Side-chain swaps in an antibody against a DUF4258 protein

The target was a DUF4258 domain-containing protein from the Parcubacteria group, with this sequence: MPKVNLVSKKFYWTKHAKEKIRYYGLSENRVKRVFRHPQRVEEGVAENTWAAMQSAGSKGHPYEIWIMYQVKKEVVKIISAWRYPGKTKPGDRVPVPDEILAELGIGRQ

The binder was an antibody Fv, whose heavy-chain and light-chain variable domains started as: VH: QVQLVQSGAEVKKPGASVKVSCKASGYGADQLMLHWVRQAPGQGLEWMGYIVMVVGYTKYNEKFRGKATMTSDTSASTAYMELSSLRSDDTAVYYCARIVNPGSKDYYWGQGTTVTVSS VL: DIVMTQSPSTLSASVGDRVTITCKASQDISKYLAWYQQKPGKAPKLLISDASTLESGVPSRFSGSGSGTEFTLTISSLQPDDFATYFCQQNLRSDLTFGQGTKLEIK

Computed backbone of the complex, before any changes:
């Protein structure tokens, strides 16, 4: 039976994603690592989007690195990435910054 | 839209295992987060966990950790849920479901798979 | 976990009656509540999403209301097809929880 092979997928970086990676002091390799080894995956805020995270920072200064993406066949389209200051609980809604929602034209429900 | 079709009823002895399948069809069928929900006879609905089919990520209700194993085959748009070390109190109807999250209005339920565990 | 508590557990009523079923959440879930109808041997059928949004094809005698922690499902004039079990479900969180169900029986 074929299995999901995350290592062989190609990445497409939107202009918005590249801007946010730079703004938040992230790297493409860091984003790929979150995609490949997520601590959580939740549905994204738009149809057919996914959000994934890894914890980061220290015990006294925790944060989370979040990415938002789509998967179509052999391509992972990275839509956005950000740092969330603090910790979310498993099951919580994805903490998308209001600025990112506005920039992507996504209204809150 | 999307349809979820599950494998047929199973009768098993205690100690055996069973693997239930859930095939999604329609546009976007490989792009689903699918929940597994059980319903024991005369009982309510109990959430078991979910799988994000396209990347294979799973989250389990702690009650079912070690009892249930969820997997997927993206090329076949099919999710699987395997129960191990069956006991009589595992007798239930098992559903796969696509349930609304805040970014989506989709609700789709499979028809259910009855698993009966008896000597 | 968000605990969903339904009342009553069983409700006896006649065709033409107005009935109300209540669902209480253990914490604020905003509008993120769904109502399902289930008949024996069948999968649950969605009636209402987001507390009050009627699903396409569901008769208008069904309505939902509430937000926060208390929600109601109302059937304004019972029909024979409405005798079933009803469940609420929160989807504020991805770790879903359901009410224990309300069995609506013919009097």
């Amino acid at each position: 039976m074929p299995k999901v092979n995350l290592v062989s997928k190609k990445f497409y970086w939107t202009k918005h994603a590249k801007e946010k990676i730079r703004y938040y002091g992230l790297s493409e390799n860091r984003v790929k690592r979150v995609f490949r080894h997520p601590q959580r995956v939740e549905e994204g805020v738009a149809e057919n989007t996914w959000a994934a995270m890894q914890s980061a920072g220290s015990k006294g200064h925790p944060y989370e690195i979040w990415i938002m993406y789509q998967v179509k066949k052999e391509v992972v389209k990275i839509i956005s990435a950000w740092r969330y200051p603090g910790k979310t609980k498993p099951g919580d809604r994805v903490p998308v910054p209001d600025e990112i929602l506005a920039e992507l034209g996504i209204g809150r429900q | 839209q999307v349809q979820l079709v599950q494998s047929g009823a199973e009768v098993k002895k205690p100690g055996a295992s069973v693997k239930v399948s859930c095939k999604a069809s329609g546009y976007g069928a490989d792009q689903l987060m699918l929940h597994w929900v059980r319903q024991a006879p005369g009982q309510g609905l109990e959430w078991m966990g979910y799988i994000v089919m396209v990347v294979g990520y799973t989250k389990y209700n702690e009650k079912f950790r070690g009892k249930a194993t969820m997997t997927s085959d993206t090329s076949a748009s099919t999710a699987y849920m395997e129960l191990s070390s069956l006991r009589s109190d595992d007798t239930a109807v098992y559903y796969c479901a696509r349930i609304v999250n805040p970014g989506s209005k989709d609700y789709y339920w499979g028809q259910g798979t009855t698993v009966t565990v008896s000597s | 976990d968000i605990v969903m508590t339904q009342s009553p557990s069983t409700l006896s009523a006649s065709v033409g009656d107005r009935v109300t079923i209540t669902c209480k959440a253990s914490q604020d879930i905003s509008k993120y509540l769904a109502w399902y109808q289930q008949k024996p041997g069948k999968a649950p059928k969605l009636l209402i999403s987001d507390a009050s949004t009627l699903e396409s094809g569901v008769p208008s005698r069904f309505s939902g209301s509430g937000s926060g922690t208390e929600f109601t499902l109302t059937i304004s004039s019972l029909q024979p097809d409405d005798f079933a079990t009803y469940f609420c479900q929160q989807n504020l969180r991805s770790d879903l929880t359901f009410g224990q169900g309300t069995k609506l029986e013919i009097k």

The site combined target strands carrying Q39 to E43, W50 and V71 with a charged loop from K89 to R93. Numbering is sequential along each chain, without an antibody scheme. All structures and changes in binding were computed predictions, and none was checked by experiment.

The first design swapped G to D at position 56 of the heavy chain, in CDR-H2, where glycine grazed target V4. Predicted affinity fell sharply. No reliable pose emerged; perhaps the loop needed glycine's flexibility, or a charge sat poorly beside valine.

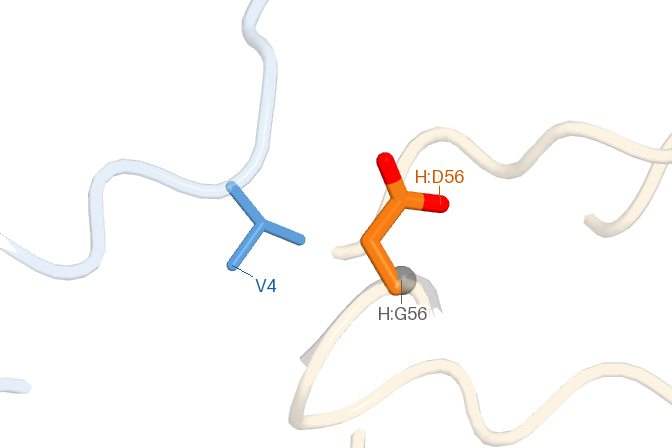
Heavy-chain G to D at position 56, overlaid on the earlier pose near target V4, with the old residue gray, the new orange and the target blue. Throughout, dashed lines are the polar contacts of just the one model drawn; a bond that most other predictions lack is treated as absent in the text.

Heavy-chain V54 rested against target W50 and V71. Swapping V to T at position 54 was predicted to weaken binding greatly, and the complex could not be modelled with confidence. Threonine is about valine's size, so the likely cost was a hydroxyl in a hydrophobic patch.

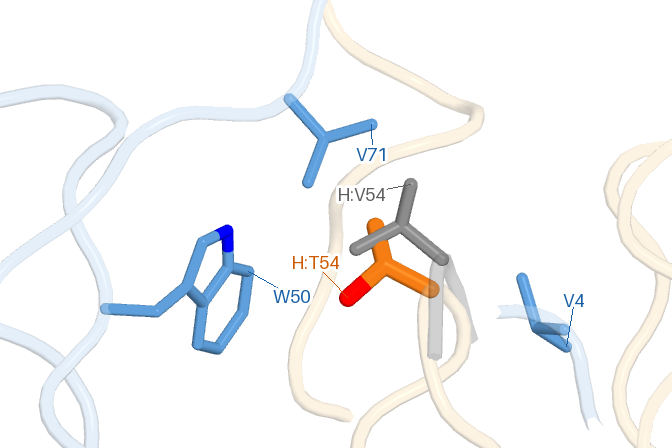
Heavy-chain V to T at position 54, with target V4, W50 and V71.

In CDR-H3, N to L at position 101 replaced a heavy-chain asparagine that lay against target E43 and hydrogen-bonded to it. The design came out behind in the prediction. Leucine only brushed target R93, and its inability to make a side-chain hydrogen bond probably contributed.

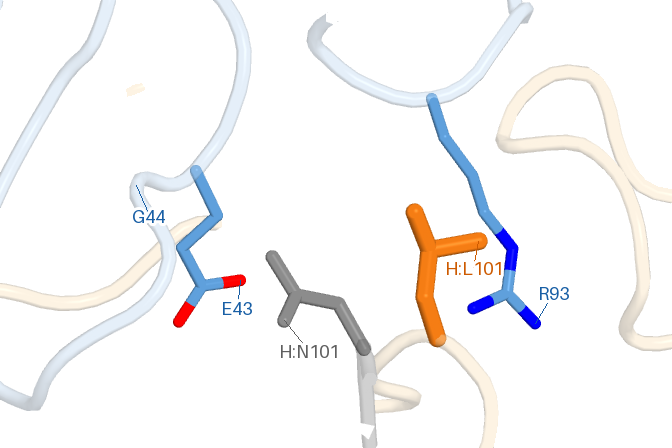
Heavy-chain N to L at position 101, with target E43, G44 and R93.

Heavy-chain Y57, in CDR-H2, hydrogen-bonded to the backbone of target Q39 and lay along R40 and V41. With Y to L at position 57, predicted affinity fell steeply. The pose became uncertain, suggesting that hydrophobicity alone could not replace the ring and its hydroxyl.

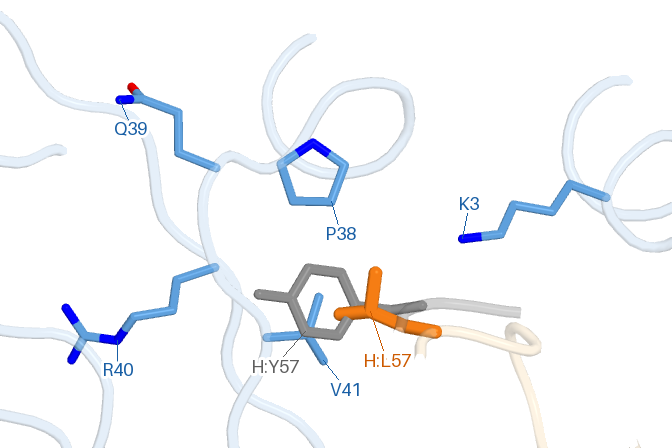
Heavy-chain Y to L at position 57, with target Q39, R40 and V41.

Another design replaced the same heavy-chain tyrosine on that strand, Y to D at position 57. It was predicted to diminish binding severely and gave no dependable pose. Although aspartate could in principle attract target R40, it was probably too short to cover the strand.

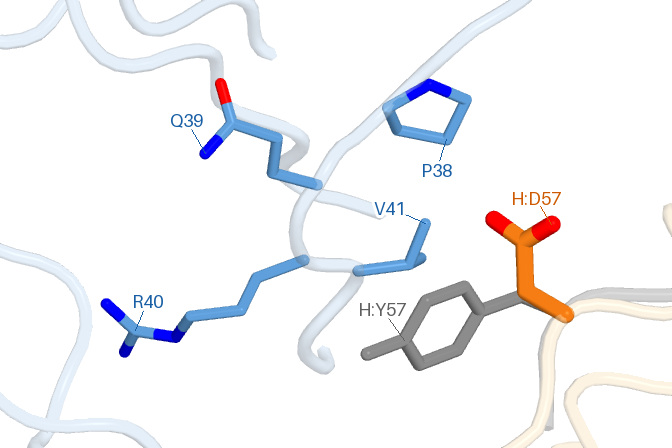
Heavy-chain Y to D at position 57, overlaid on the earlier pose beside target P38 to V41.

Heavy-chain Y50, also in CDR-H2, hydrogen-bonded to target E42 and the backbone of V41. The swap of Y to T at position 50 was predicted to weaken binding. Threonine kept no consistent contact with the target, presumably because its hydroxyl could not reach as far.

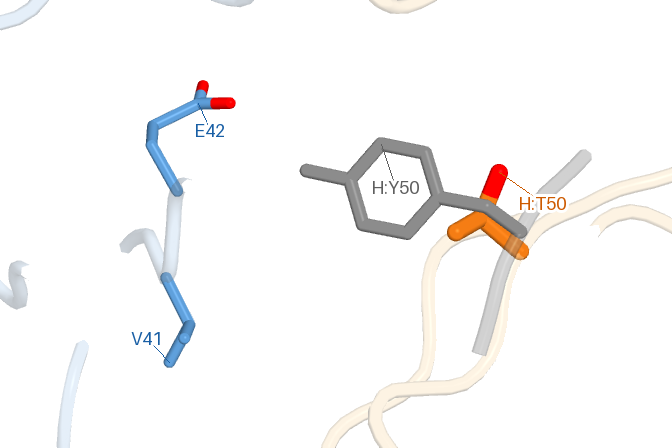
Heavy-chain Y to T at position 50, with target V41 and E42.

In light-chain CDR-L3, D to G at position 95 removed a side chain that only skimmed target P90 and G91. This design came out far behind in the prediction, without a trustworthy pose. Such faint contacts did not explain the loss, though glycine may have loosened the loop.

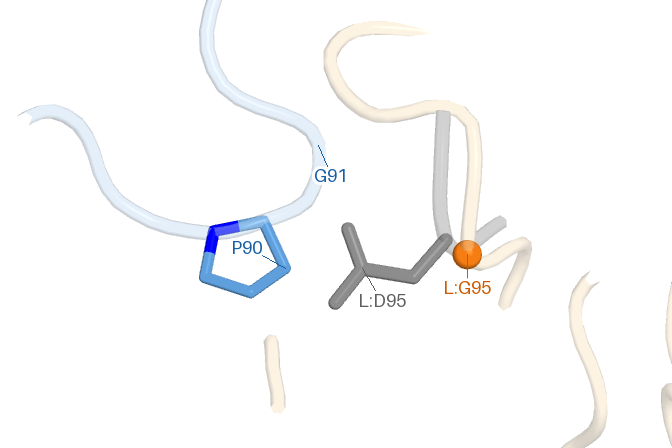
Light-chain D to G at position 95, with target P90 and G91.

Heavy-chain Q31, in CDR-H1, hydrogen-bonded to the backbone of target V71. After the swap of Q to S at position 31, predicted affinity fell a long way. The binder could not be placed reliably; serine, though polar, was probably too short to keep the bond.

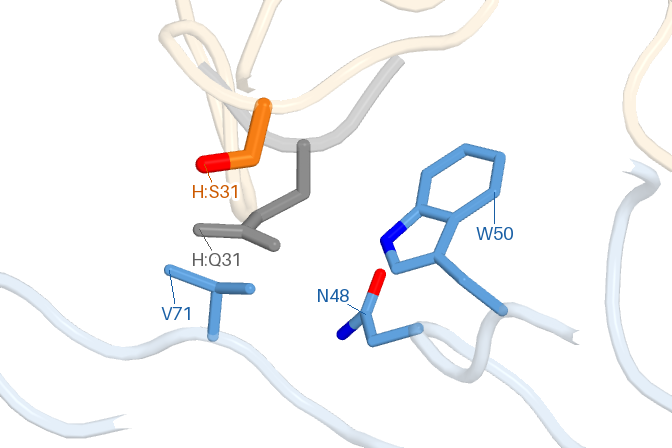
Heavy-chain Q to S at position 31, overlaid on the earlier pose near target N48, W50 and V71.

Heavy-chain Q to A at position 31 exchanged that same amide, the partner of target V71, for a methyl group. It was predicted to diminish binding greatly, again leaving the pose unresolved. Together, the swaps here suggested a need for glutamine's reach and polar tip.

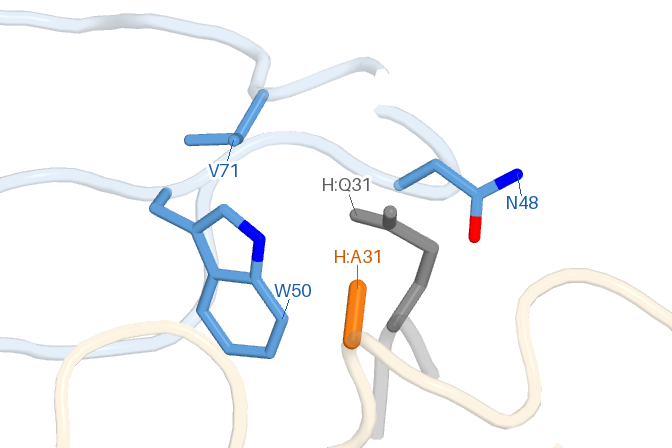
Heavy-chain Q to A at position 31, overlaid on the earlier pose near target N48, W50 and V71.

The start was still the best design so far when light-chain D to L at position 95 replaced the aspartate at the edge of target P90 and G91. Predicted affinity rose, and the swap was carried forward. Leucine settled against P90, whose nonpolar ring probably suited it better than a carboxylate. The gain came even though light-chain R93 lost its hydrogen bond to the P90 backbone and now lay near the similarly charged target K89.

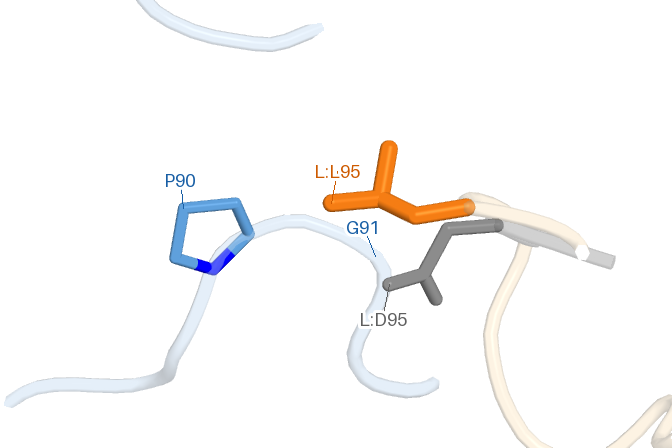
Light-chain D to L at position 95, with target P90 and G91.

On this new background, heavy-chain V to W at position 54 enlarged the residue touching target W50 and V71. The design came out far behind in the prediction and had no convincing pose. Tryptophan was probably too bulky, which, alongside the threonine result, pointed to a small nonpolar side chain here.

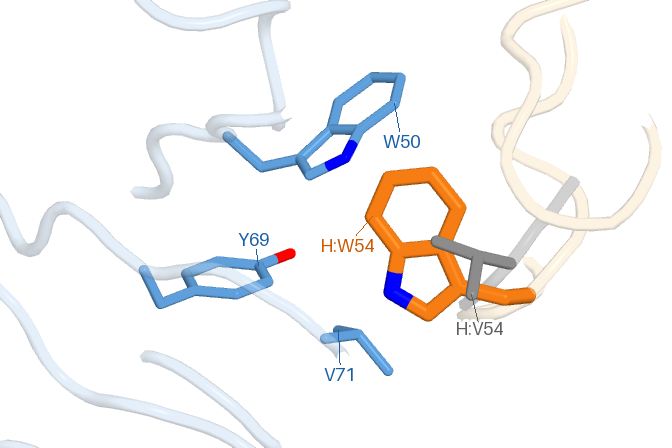
Heavy-chain V to W at position 54, with target W50, Y69 and V71.

Light-chain L to F at position 95 put an aromatic ring where leucine met target P90. Predicted affinity fell far below that of the best design so far. No clear binding arrangement remained, and the rigid ring may not have fitted the space that leucine occupied.

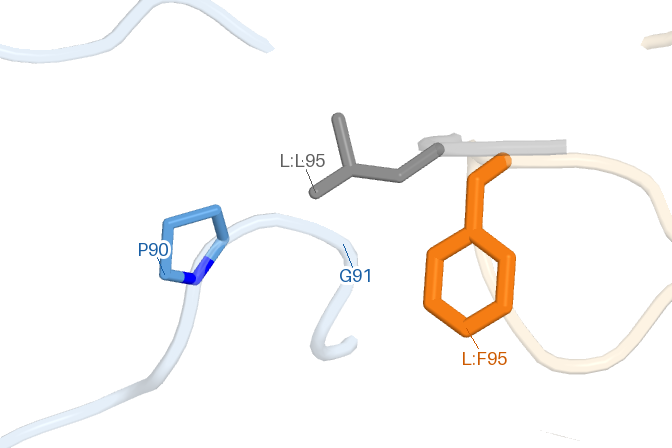
Light-chain L to F at position 95, with target P90 and G91.

Heavy-chain Y57 now lay across target Q39, R40 and V41, still bonded to the Q39 backbone. Swapping Y to N at position 57 was predicted to weaken binding drastically, with the pose left in doubt. Like leucine and aspartate, asparagine apparently could not supply tyrosine's combination of broad surface and far-reaching hydroxyl.

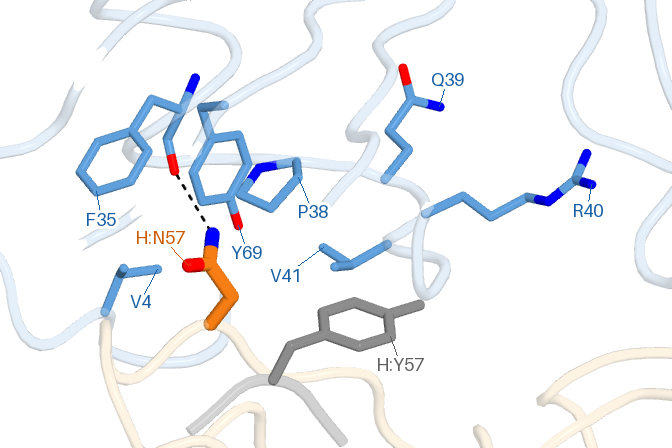
Heavy-chain Y to N at position 57, with target Q39, R40 and V41.

Heavy-chain V to I at position 55 lengthened a CDR-H2 side chain touching target F35. Predicted affinity held about level, so valine stayed. Isoleucine instead met target V4 and V41, and its backbone hydrogen-bonded to that of N5. Heavy-chain Y57 gained contact with target P2, while heavy-chain V52 and V100 lost theirs with target V41 and E43, respectively. The gains and losses plausibly cancelled.

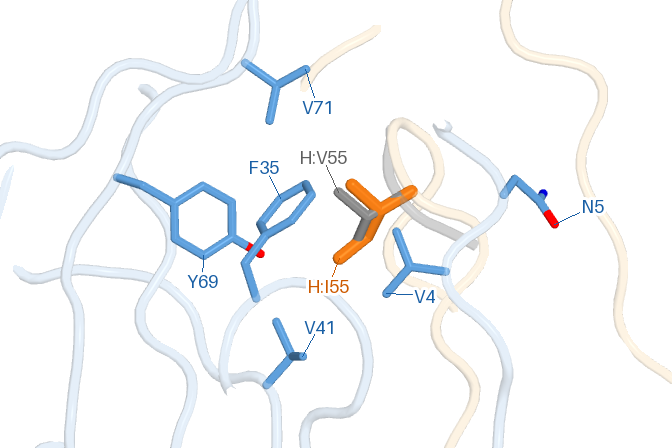
Heavy-chain V to I at position 55, with target V4, N5, F35 and V41.

Light-chain L to Y at position 95 replaced the leucine resting on target P90. The swap was predicted to diminish binding sharply. Tyrosine hardly reached P90, and the pose shifted: heavy-chain V52 left target V41, and light-chain Y32 no longer lay against target R93. Separating light-chain R93 from target K89 did not compensate. As with phenylalanine, the ring seemed too large.

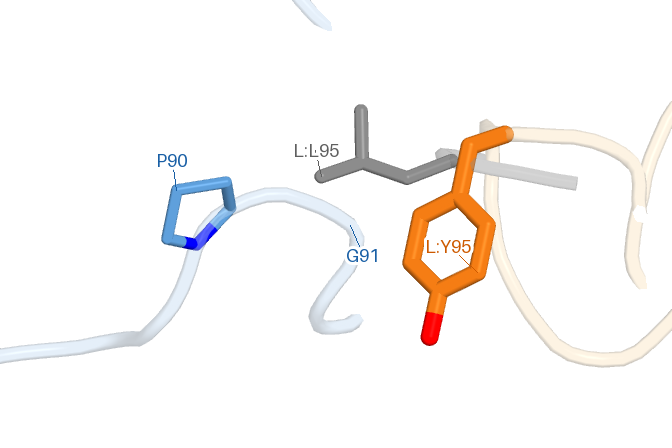
Light-chain L to Y at position 95, with target P90 and G91.

In CDR-H3, heavy-chain P to R at position 102 replaced a proline that leaned on target R93. It was predicted to boost binding and was kept. Arginine lay against both E43 and R93 of the target, and the backbone of heavy-chain N101 gained a hydrogen bond to that R93. Added contact near an acidic residue, perhaps helped by a freer backbone, apparently outweighed bringing positive charges together.

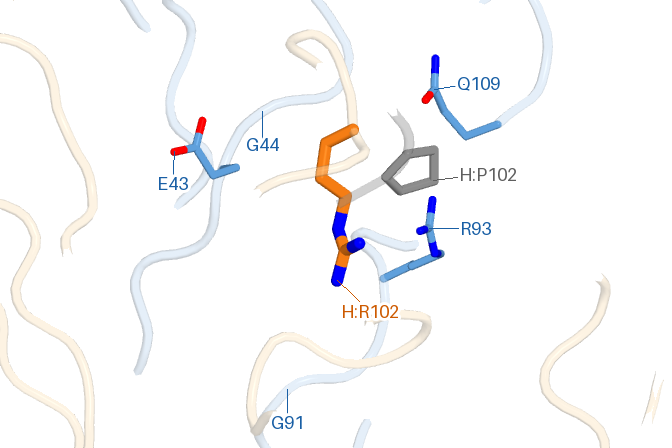
Heavy-chain P to R at position 102, with the old binder overlaid on the new pose near target E43, G44 and R93.

With that arginine in place, heavy-chain V to I at position 55 was tried again, valine now touching target L6 and F35. Predicted binding was essentially unchanged, and the swap was not kept. Isoleucine again met target V4 and V41 and bonded backbone to backbone with N5, seemingly trading one hydrophobic patch for a comparable one.

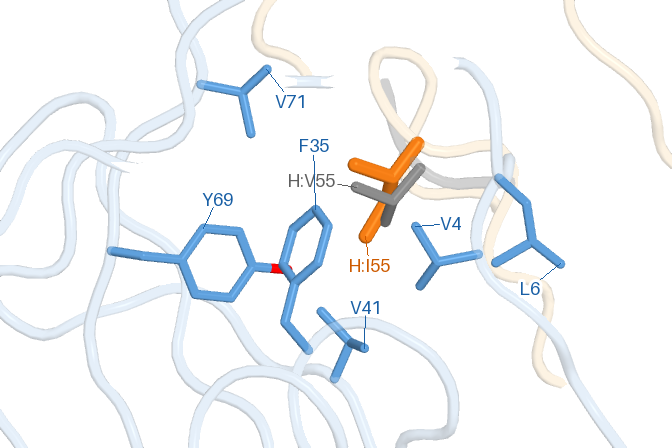
Heavy-chain V to I at position 55, with target V4, L6, F35 and V41.

The best design overall combined light-chain D to L at position 95 with heavy-chain P to R at position 102. It came out far ahead of the start in the prediction, with a confidently modelled interface and this sequence: VH: QVQLVQSGAEVKKPGASVKVSCKASGYGADQLMLHWVRQAPGQGLEWMGYIVMVVGYTKYNEKFRGKATMTSDTSASTAYMELSSLRSDDTAVYYCARIVNRGSKDYYWGQGTTVTVSS VL: DIVMTQSPSTLSASVGDRVTITCKASQDISKYLAWYQQKPGKAPKLLISDASTLESGVPSRFSGSGSGTEFTLTISSLQPDDFATYFCQQNLRSLLTFGQGTKLEIK

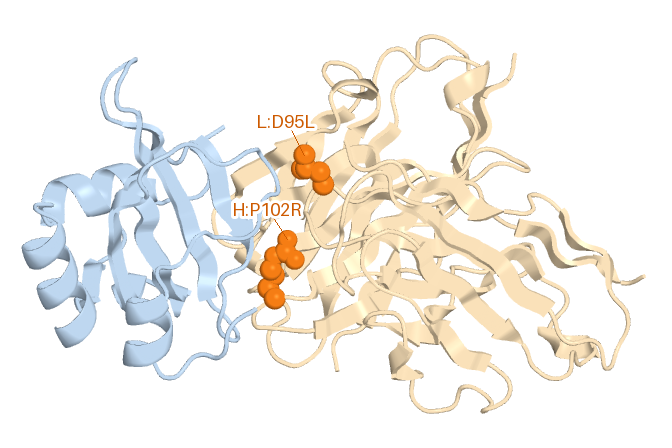
The final complex, with the target pale blue, the binder pale orange and side chains that differ from the start as orange spheres.

Against the target's strands, the predictions favored side chains long enough to hydrogen-bond to the backbone: heavy-chain Q31, Y50 and Y57 reached target V71, V41 and Q39, respectively. Beside them, the heavy chain did best with a small nonpolar valine at 54, valine or isoleucine at 55, and glycine at 56. Around target E43 and R93, heavy-chain asparagine at 101 and arginine at 102 were preferred, although N101 ended up bonding through its backbone. Target P90 was best matched by a medium aliphatic leucine at light-chain 95.

Other modelled contacts went untested, including heavy-chain M33 against target W50 and the salt bridges from heavy-chain R98 to target E43 and from light-chain R93 to target D92. The predictions argued against shortening the backbone-binding side chains, adding polarity or bulk at heavy-chain 54, or placing aspartate at heavy-chain 56. At light-chain 95, they disfavored both glycine and aromatic rings.